User: The target is a DUF86 domain-containing protein from Bacteria candidate phyla, possibly a single domain of it.

Target sequence: MQRGEATIVNREVIEAHLGNIALHVAHLKSLRTRSLVEFSRDWLAFYAAERGIQIAVQNLLDIGAHILADFGDSQWDEYKQIPVELARYGVVPQEYVERAQRMAGMRNLLVHQYTEIDVDQVYEVLKNHLDDFDRFAAYVKAYLDRSPP

Starting minibinder: SRRRRQIIGLRQYLKVLKRVRKSASDDDAKLIKPVIDAIKDFLYAAKNGDDDVDEAEAELYALLNSEDFIEFERNYDQ

Predicted starting complex, target first:
């Protein structure tokens, strides 16, 4: 699997997911101009933020799963395990794991328990945690750069 | 379903307004209180199938769309 064709396909898939993350994170950043009170009343903005977070996190997890498939002995069956496995193989630093697990947990709430999600939780992500996606993108790009095509 | 989504959104908004009111200045609290009461009245009418639910909704949105309240929302903790 060290042939350039297999490596090129994997890199192109990962870069497409990174592009999707960047697109949705940019939109989420544009919602930051609202105050909490303003945001909590504008349920169209609230639902757009929920959808944007869900999509961005799903692309992050899909990149992780794709990378881990190249390690034949990696095993996971819950999304929260993906960051742990990525750290075990040196793709992300250990101190990043909790940040990504928080996002996996948020994605699970948005997909399975939408009546349990609090507007404060969505606003917290919007104001304080969007850089977690930028960090992930940087770790993945560094991993790809040090991995031969 | 539009009504259901509106009710869910207003319950979230009510929770935020109650919290904000507790720490608000006296002037802001006076502005927030009628909105809180109008949301509660609308949610009660909607839950019980009250004949005046549309009037409760109209009263709520008149308050929400006032210039003073919109300015409060925009400037909250910015």
């Amino acid at each position: 699997m060290q042939r350039g064709e297999a490596t090129i396909v994997n890199r192109e898939v990962i870069e497409a997911h990174l592009g999707n993350i960047a697109l949705h994170v940019a939109h989420l950043k544009s919602l930051r101009t609202r105050s909490l009170v303003e945001f909590s009343r504008d349920w169209l903005a609230f639902y757009a933020a929920e959808r944007g977070i869900q999509i961005a996190v799903q692309n992050l997890l899909d990149i992780g799963a794709h990378i881990l498939a190249d390690f034949g002995d990696s095993q996971w069956d819950e999304y929260k395990q993906i960051p742990v496995e990525l750290a075990r193989y040196g793709v992300v630093p250990q101190e990043y794991v909790e940040r990504a697990q928080r996002m996996a947990g948020m994605r699970n709430l948005l997909v399975h328990q939408y009546t349990e999600i609090d507007v404060d939780q969505v606003y917290e992500v919007l104001k304080n945690h969007l850089d977690d996606f930028d960090r992930f993108a940087a770790y993945v790009k560094a991993y790809l750069d040090r991995s031969p095509p | 379903s539009r009504r259901r989504r509106q009710i869910i959104g207003l319950r979230q908004y009510l929770k935020v307004l109650k919290r904000v009111r507790k720490s608000a200045s006296d002037d802001d609290a006076k502005l927030i209180k009628p909105v809180i009461d109008a949301i509660k009245d609308f949610l009660y009418a909607a839950k019980n199938g009250d004949d005046d639910v549309d009037e409760a909704e109209a009263e709520l949105y008149a308050l929400l769309n006032s210039e003073d309240f919109i300015e409060f929302e925009r400037n909250y903790d910015q």

How does this design sit on the target?

Advisor: The structures here are models, so every effect on binding is a prediction, not a measurement. Along the binder's helix 1, Q12 hydrogen-bonds to the backbone of target I117 and V119, while K15 and R19 form salt bridges with target D118 and D120. Binder Y13 and V16 together cover target L36, V37, S40 and R41. Further along the binder, L64 in helix 3 meets target R41, E73 in helix 4 reaches target S35, V37 and R41, and loop residue Y76 rests against target V37.

User: What does I8R, in helix 1, do?

Advisor: Predicted affinity rises. Isoleucine makes no lasting contact, whereas arginine lies against target F46, Y47 and Y114, hydrogen-bonds to Y47 and the Y114 backbone, and forms a salt bridge with E50. A long chain with a charged tip seems to suit aromatic rings beside an acid. Binder R2 and Q6 also gain contact with target W43. This variant becomes the parent, the design that new mutations build on.

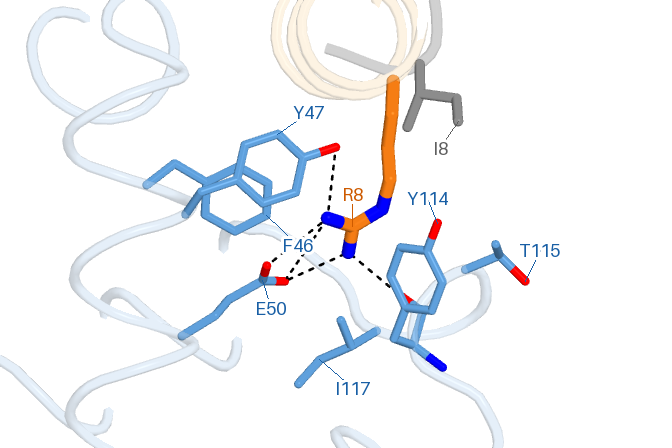
I8R beside target F46, Y47, E50 and Y114, with the old side chain gray, the new one orange and target residues blue. Throughout, dashed lines are the polar contacts of just the one model drawn; only those that persist from model to model count as bonds in the text.

User: And R8L at the same position?

Advisor: The modelled interaction gets weaker. Leucine only grazes target Y47 and Y114, giving up the hydrogen bonds and the E50 salt bridge, and binder R2 loses target W43. Hydrophobicity alone apparently cannot replace arginine's reach and charge, so R8 stays.

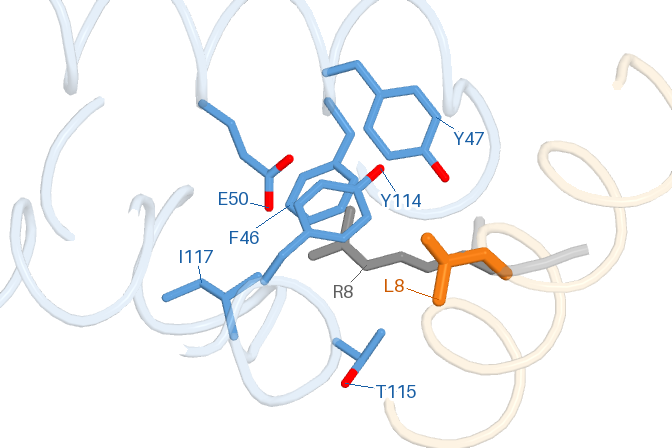
R8L with target F46, Y47, E50 and Y114.

User: What about R5E/Y76F, in helix 1 and the late loop?

Advisor: This variant is less likely to bind, by the model, and is dropped. Glutamate still lies against target W43 and Y47, but the hydrogen bond from the binder backbone to Y47 disappears. Phenylalanine keeps tyrosine's contact with target V37. An acid may be a poor partner for aromatic faces, though either mutation could be responsible.

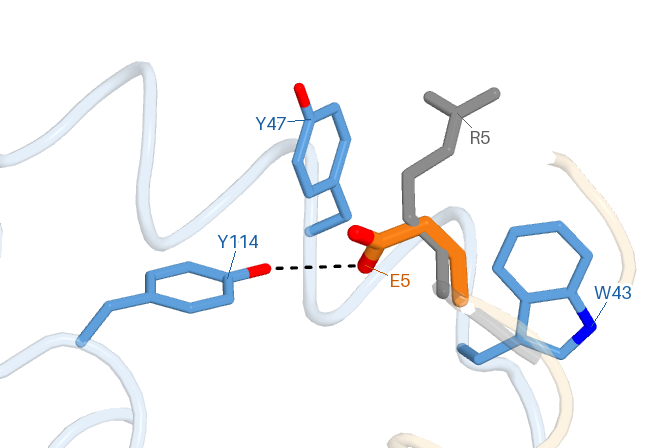
R5E with target W43, Y47 and Y114.

User: How does E73Q fare in helix 4?

Advisor: Predicted affinity falls. Glutamine keeps the backbone hydrogen bond to target S35 and the contact with V37, and now touches E38, but being neutral it forms no salt bridge with R41. That loss plausibly outweighs a new contact between binder F72 and target V37. The parent keeps E73.

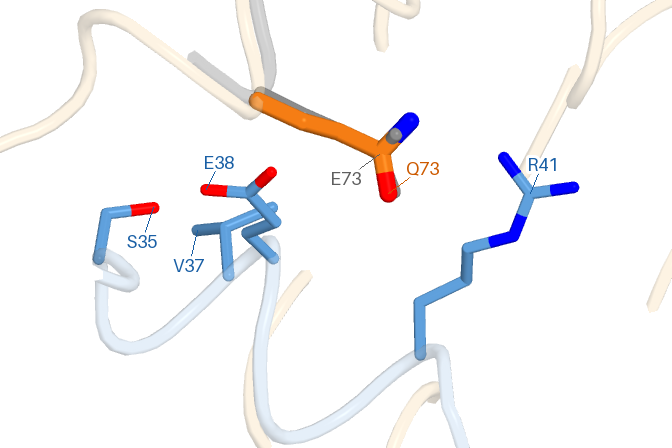
E73Q with target S35, V37, E38 and R41.

User: What happens with Q6E/R8N, both in helix 1?

Advisor: The modelled interaction weakens, and neither mutation is kept. Binder position 6 loses its hold on target W43. The short asparagine merely brushes target Y47, leaving arginine's other partners unattended. This fits the leucine result, but the two mutations' shares cannot be separated.

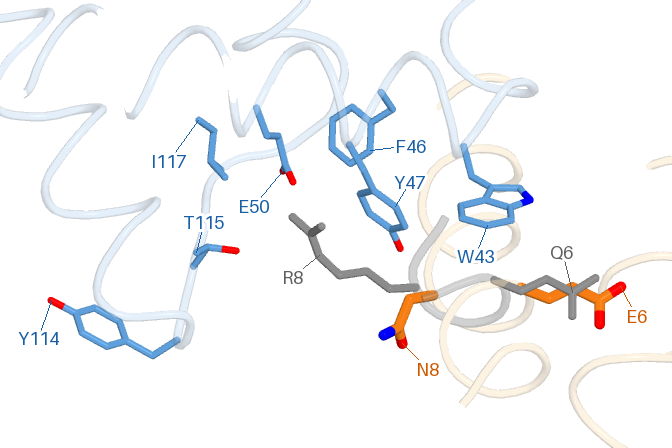
Q6E/R8N with target W43, F46, Y47 and E50.

User: And R74Y, in helix 4?

Advisor: By the model, binding becomes less likely, so R74 remains. The arginine only skims target S35 and E38, and the tyrosine variant cannot be placed reliably on the target. Removing a positive charge near E38 might matter, but such faint contacts explain little.

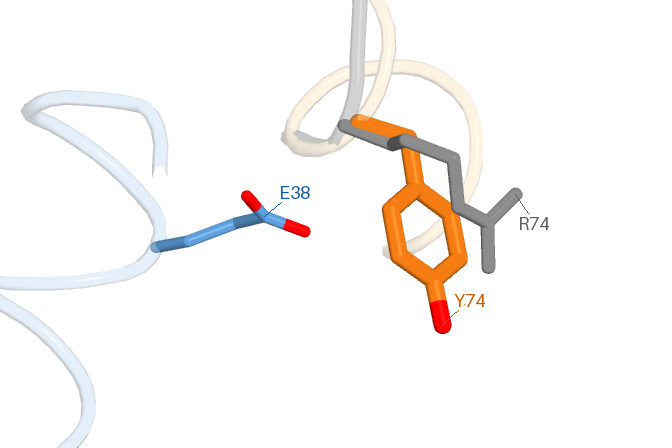
R74Y overlaid on the parent's pose, with target E38.

User: What does V16G do in helix 1?

Advisor: Predicted affinity falls sharply. Valine nestles against target L36 and S40, and with glycine the model finds no dependable arrangement for the complex. Glycine removes that side chain and also tends to destabilize helices, and either effect could contribute. V16 stays.

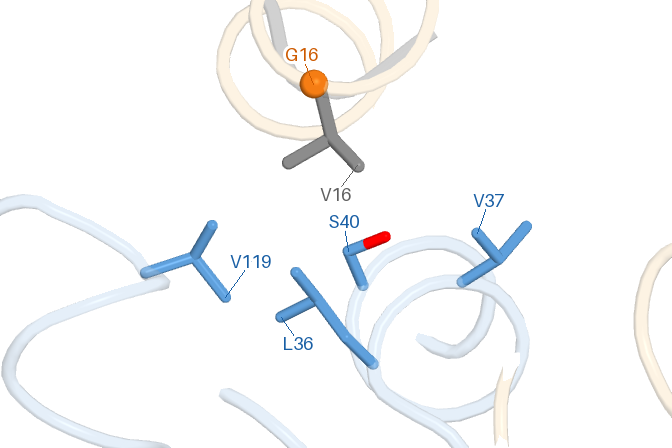
V16G overlaid on the parent's pose, with target L36, V37, S40 and V119.

User: How about Q12V/F72S, in helices 1 and 4?

Advisor: The modelled interaction is weaker, so the parent stands. Valine still touches target F46 and V119, but it cannot make glutamine's hydrogen bonds to the I117 and V119 backbone. Serine gives up phenylalanine's light touch on target V37, and binder V16 trades target L36 for V37. The missing hydrogen bonds are a likely cause, though neither mutation is tested alone.

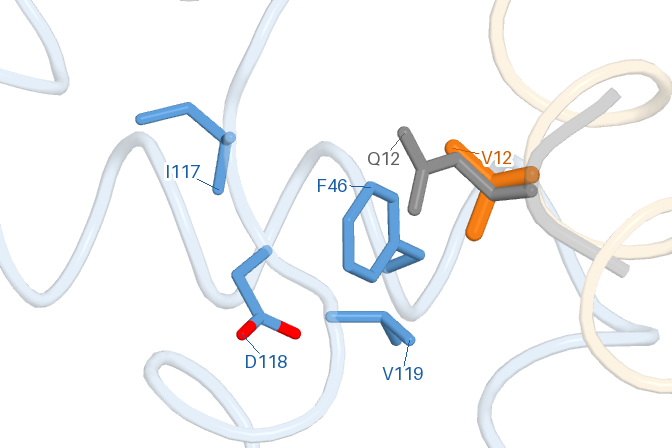
Q12V with target F46, I117, D118 and V119.

User: What does R8M give?

Advisor: Predicted affinity drops, and arginine is retained. Methionine is long and flexible, yet it makes only glancing contact with target Y47 and has no charge for E50. Together with leucine and asparagine, it suggests that this position needs a positive, hydrogen-bonding tip as well as length.

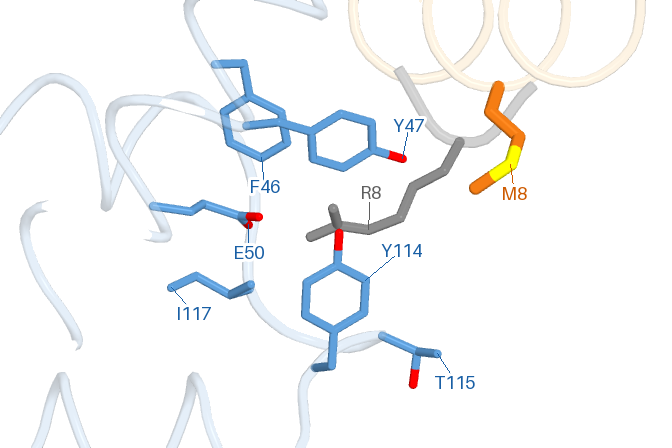
R8M with target F46, Y47, E50 and Y114.

User: And Q6V by itself?

Advisor: The variant is less likely to bind, by the model, and is set aside. Glutamine lies against target W43, while the valine variant's placement is too uncertain to read contacts from. A short, branched side chain may reach the ring poorly or suit the helix less.

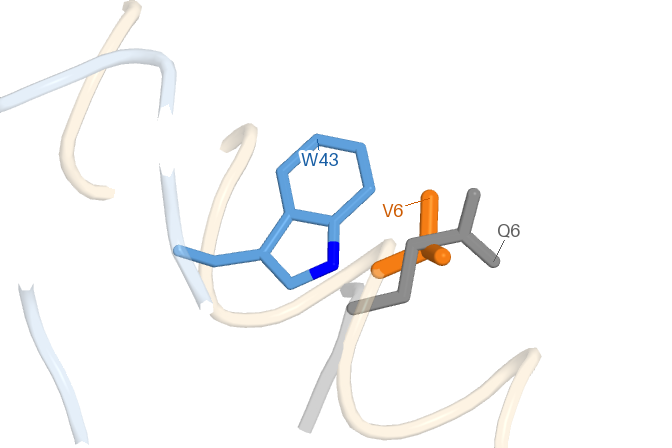
Q6V with target W43.

User: What about Y13F, in helix 1?

Advisor: The modelled interaction gets much stronger, making this the new parent. Phenylalanine touches the same target residues as tyrosine, V37, S40 and R41, and binder E73 moves close to target E38, a like charge. The contacts do not explain the gain. One possibility is that tyrosine's hydroxyl is costly to bury, since it makes no hydrogen bond to the target.

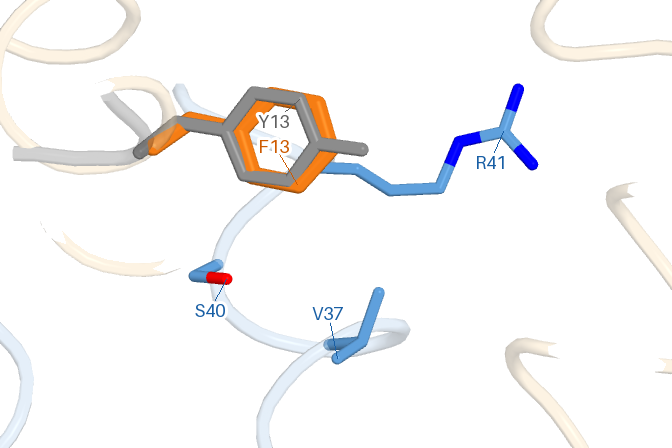
Y13F with target V37, S40 and R41.

User: How does K15R, also in helix 1, compare?

Advisor: Predicted affinity is about the same. Lysine's salt bridge with target D118 disappears, and arginine finds no consistent partner. That bridge probably contributes little, as is common for ion pairs exposed to water. The parent keeps K15.

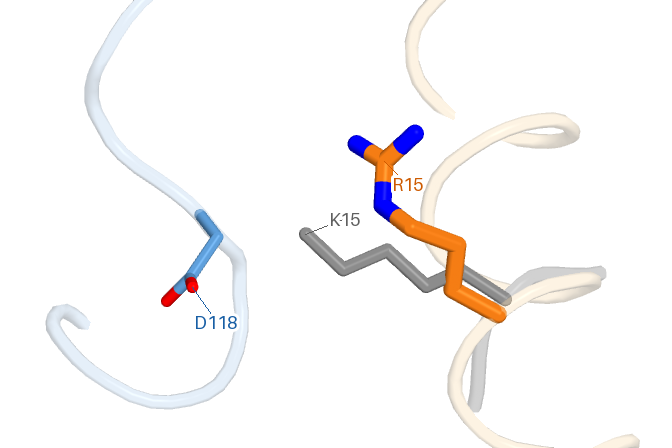
K15R with target D118.

User: What happens with L10Q/N65D, in helices 1 and 3?

Advisor: By the model, this variant is more likely to bind, and both mutations are carried forward. Aspartate turns asparagine's hydrogen bond with target R41 into a salt bridge. Glutamine lightly touches target W43, where leucine has no regular contact. Binder E73 stops lying against R41 but keeps its salt bridge. The added charge pair is an appealing explanation, but the gain belongs to the two mutations together.

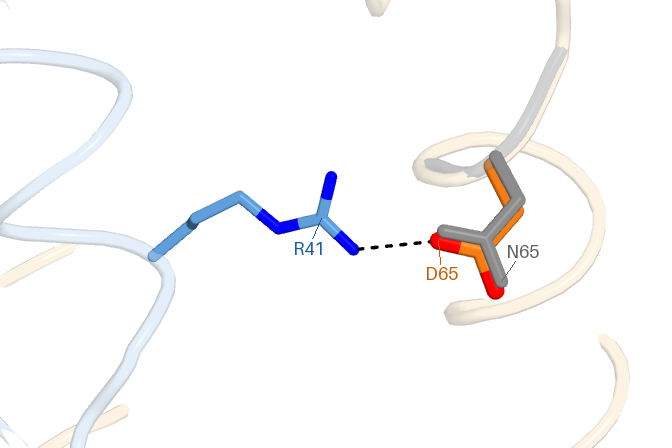
N65D with target R41.

User: And E73D on that parent?

Advisor: The modelled interaction becomes far weaker, so E73 stays. Aspartate keeps the contacts with target S35, V37 and E38 and the R41 salt bridge, even adding a hydrogen bond to the E38 backbone. Binder L64 no longer rests against R41, but that hardly accounts for so large a drop. Perhaps the shorter acid strains the fit. Taken with E73Q, it suggests that both length and charge matter.

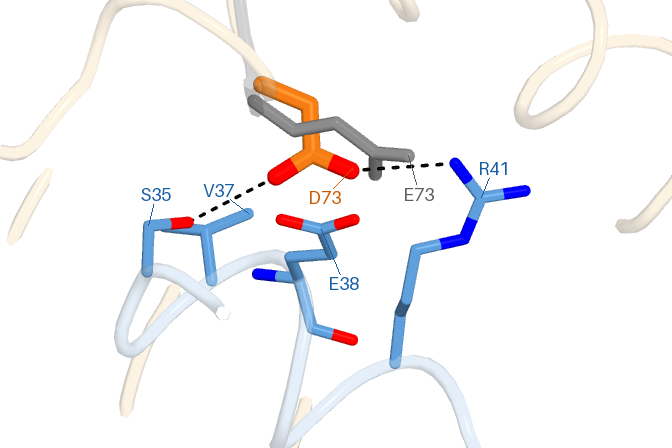
E73D with target S35, V37, E38 and R41.

User: What does I70K do in helix 4?

Advisor: Predicted affinity is essentially unchanged, and the mutation is not adopted. Isoleucine and lysine both make only marginal contact with target R41, probably too little for the added positive charge to matter.

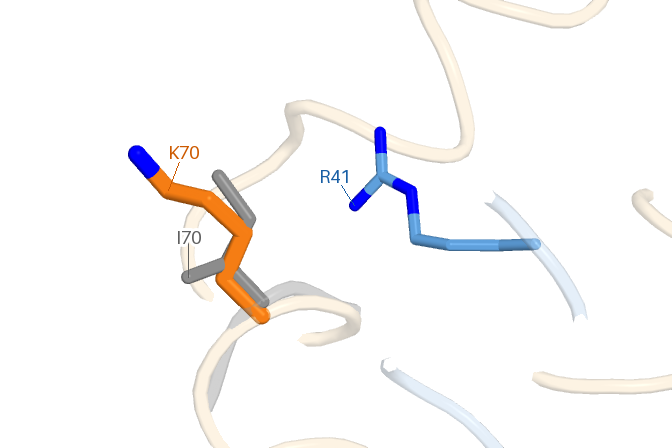
I70K with target R41.

User: How about L64K, in helix 3?

Advisor: The modelled interaction holds about level. Lysine preserves leucine's backbone hydrogen bond and side-chain contact with target R41, and adds a hydrogen bond to the R41 backbone, but brings like charges together. Binder Y61 gains a hydrogen bond to target W43, while binder F69 loses target V37. These shifts may cancel, and L64 remains.

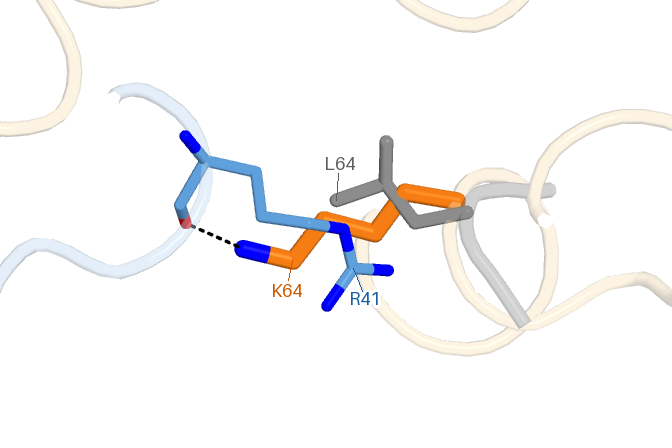
L64K with target R41.

User: What comes of R5V/Y76M?

Advisor: Binding is about as likely as before, by the model, so the parent stands. Valine keeps arginine's contacts with target W43 and Y47. Methionine covers target L36 and V37 as tyrosine does, and adds S35. Both positions seem to accept a nonpolar replacement, though the two effects could offset each other.

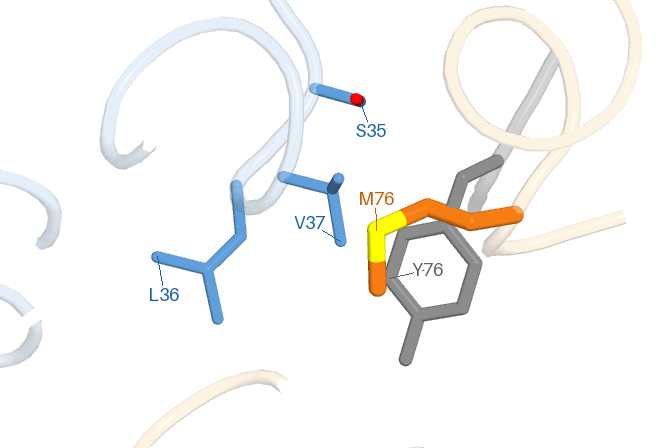
Y76M with target S35, L36 and V37.

User: And K15N/L64A?

Advisor: Predicted affinity shows no clear change, and neither mutation is kept. Asparagine loses the salt bridge with target D118. Alanine loses leucine's side-chain contact with target R41 but retains the backbone hydrogen bond, and binder Y61 gains a hydrogen bond to the R41 backbone. As with K15R and L64K, neither original side chain looks essential.

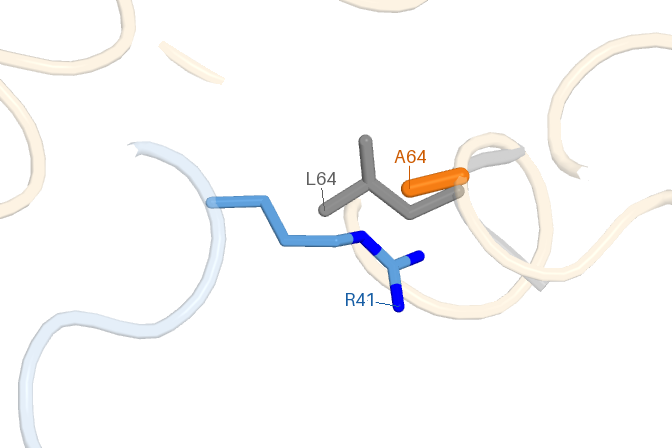
L64A with target R41.

User: Which design is best overall, and what does this target want from a binder?

Advisor: The best is I8R/L10Q/Y13F/N65D, with predicted affinity far above the starting design's and a confidently modelled interface.

Final sequence: SRRRRQIRGQRQFLKVLKRVRKSASDDDAKLIKPVIDAIKDFLYAAKNGDDDVDEAEAELYALLDSEDFIEFERNYDQ

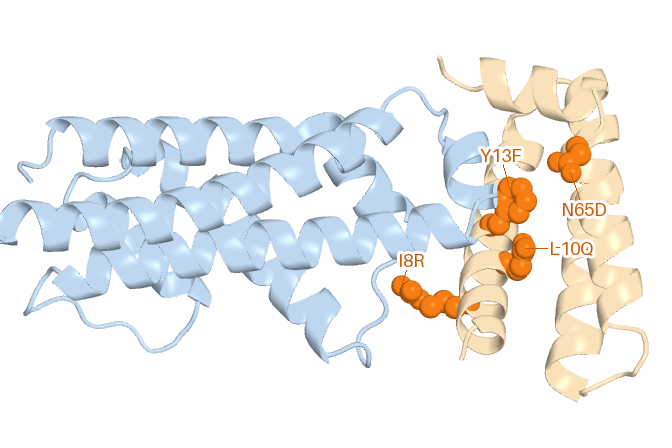
The final complex, with the target pale blue, the binder pale orange and side chains that differ from the start as orange spheres.

Along binder helix 1, the predictions favor arginine at 8, which in this design meets target F46, E50 and the I117 backbone. They favor phenylalanine over tyrosine at 13, against target S40 and R41, and valine at 16, against L36 and S40. Glutamine appears suited to position 6, beside target W43, and to position 12, where it hydrogen-bonds to the V119 backbone, although the evidence for 12 comes from a double mutation.

Around target R41, the models favor acids: glutamate specifically at binder position 73, and aspartate at 65, supported only in combination with Q10. Binder F69, F72 and Y76 give target V37 a hydrophobic cover, while positions 15, 64 and 70 look tolerant.

The predictions argue against uncharged replacements at 8, glycine at 16, valine at 6, tyrosine at 74, and shortening or neutralizing the acid at 73.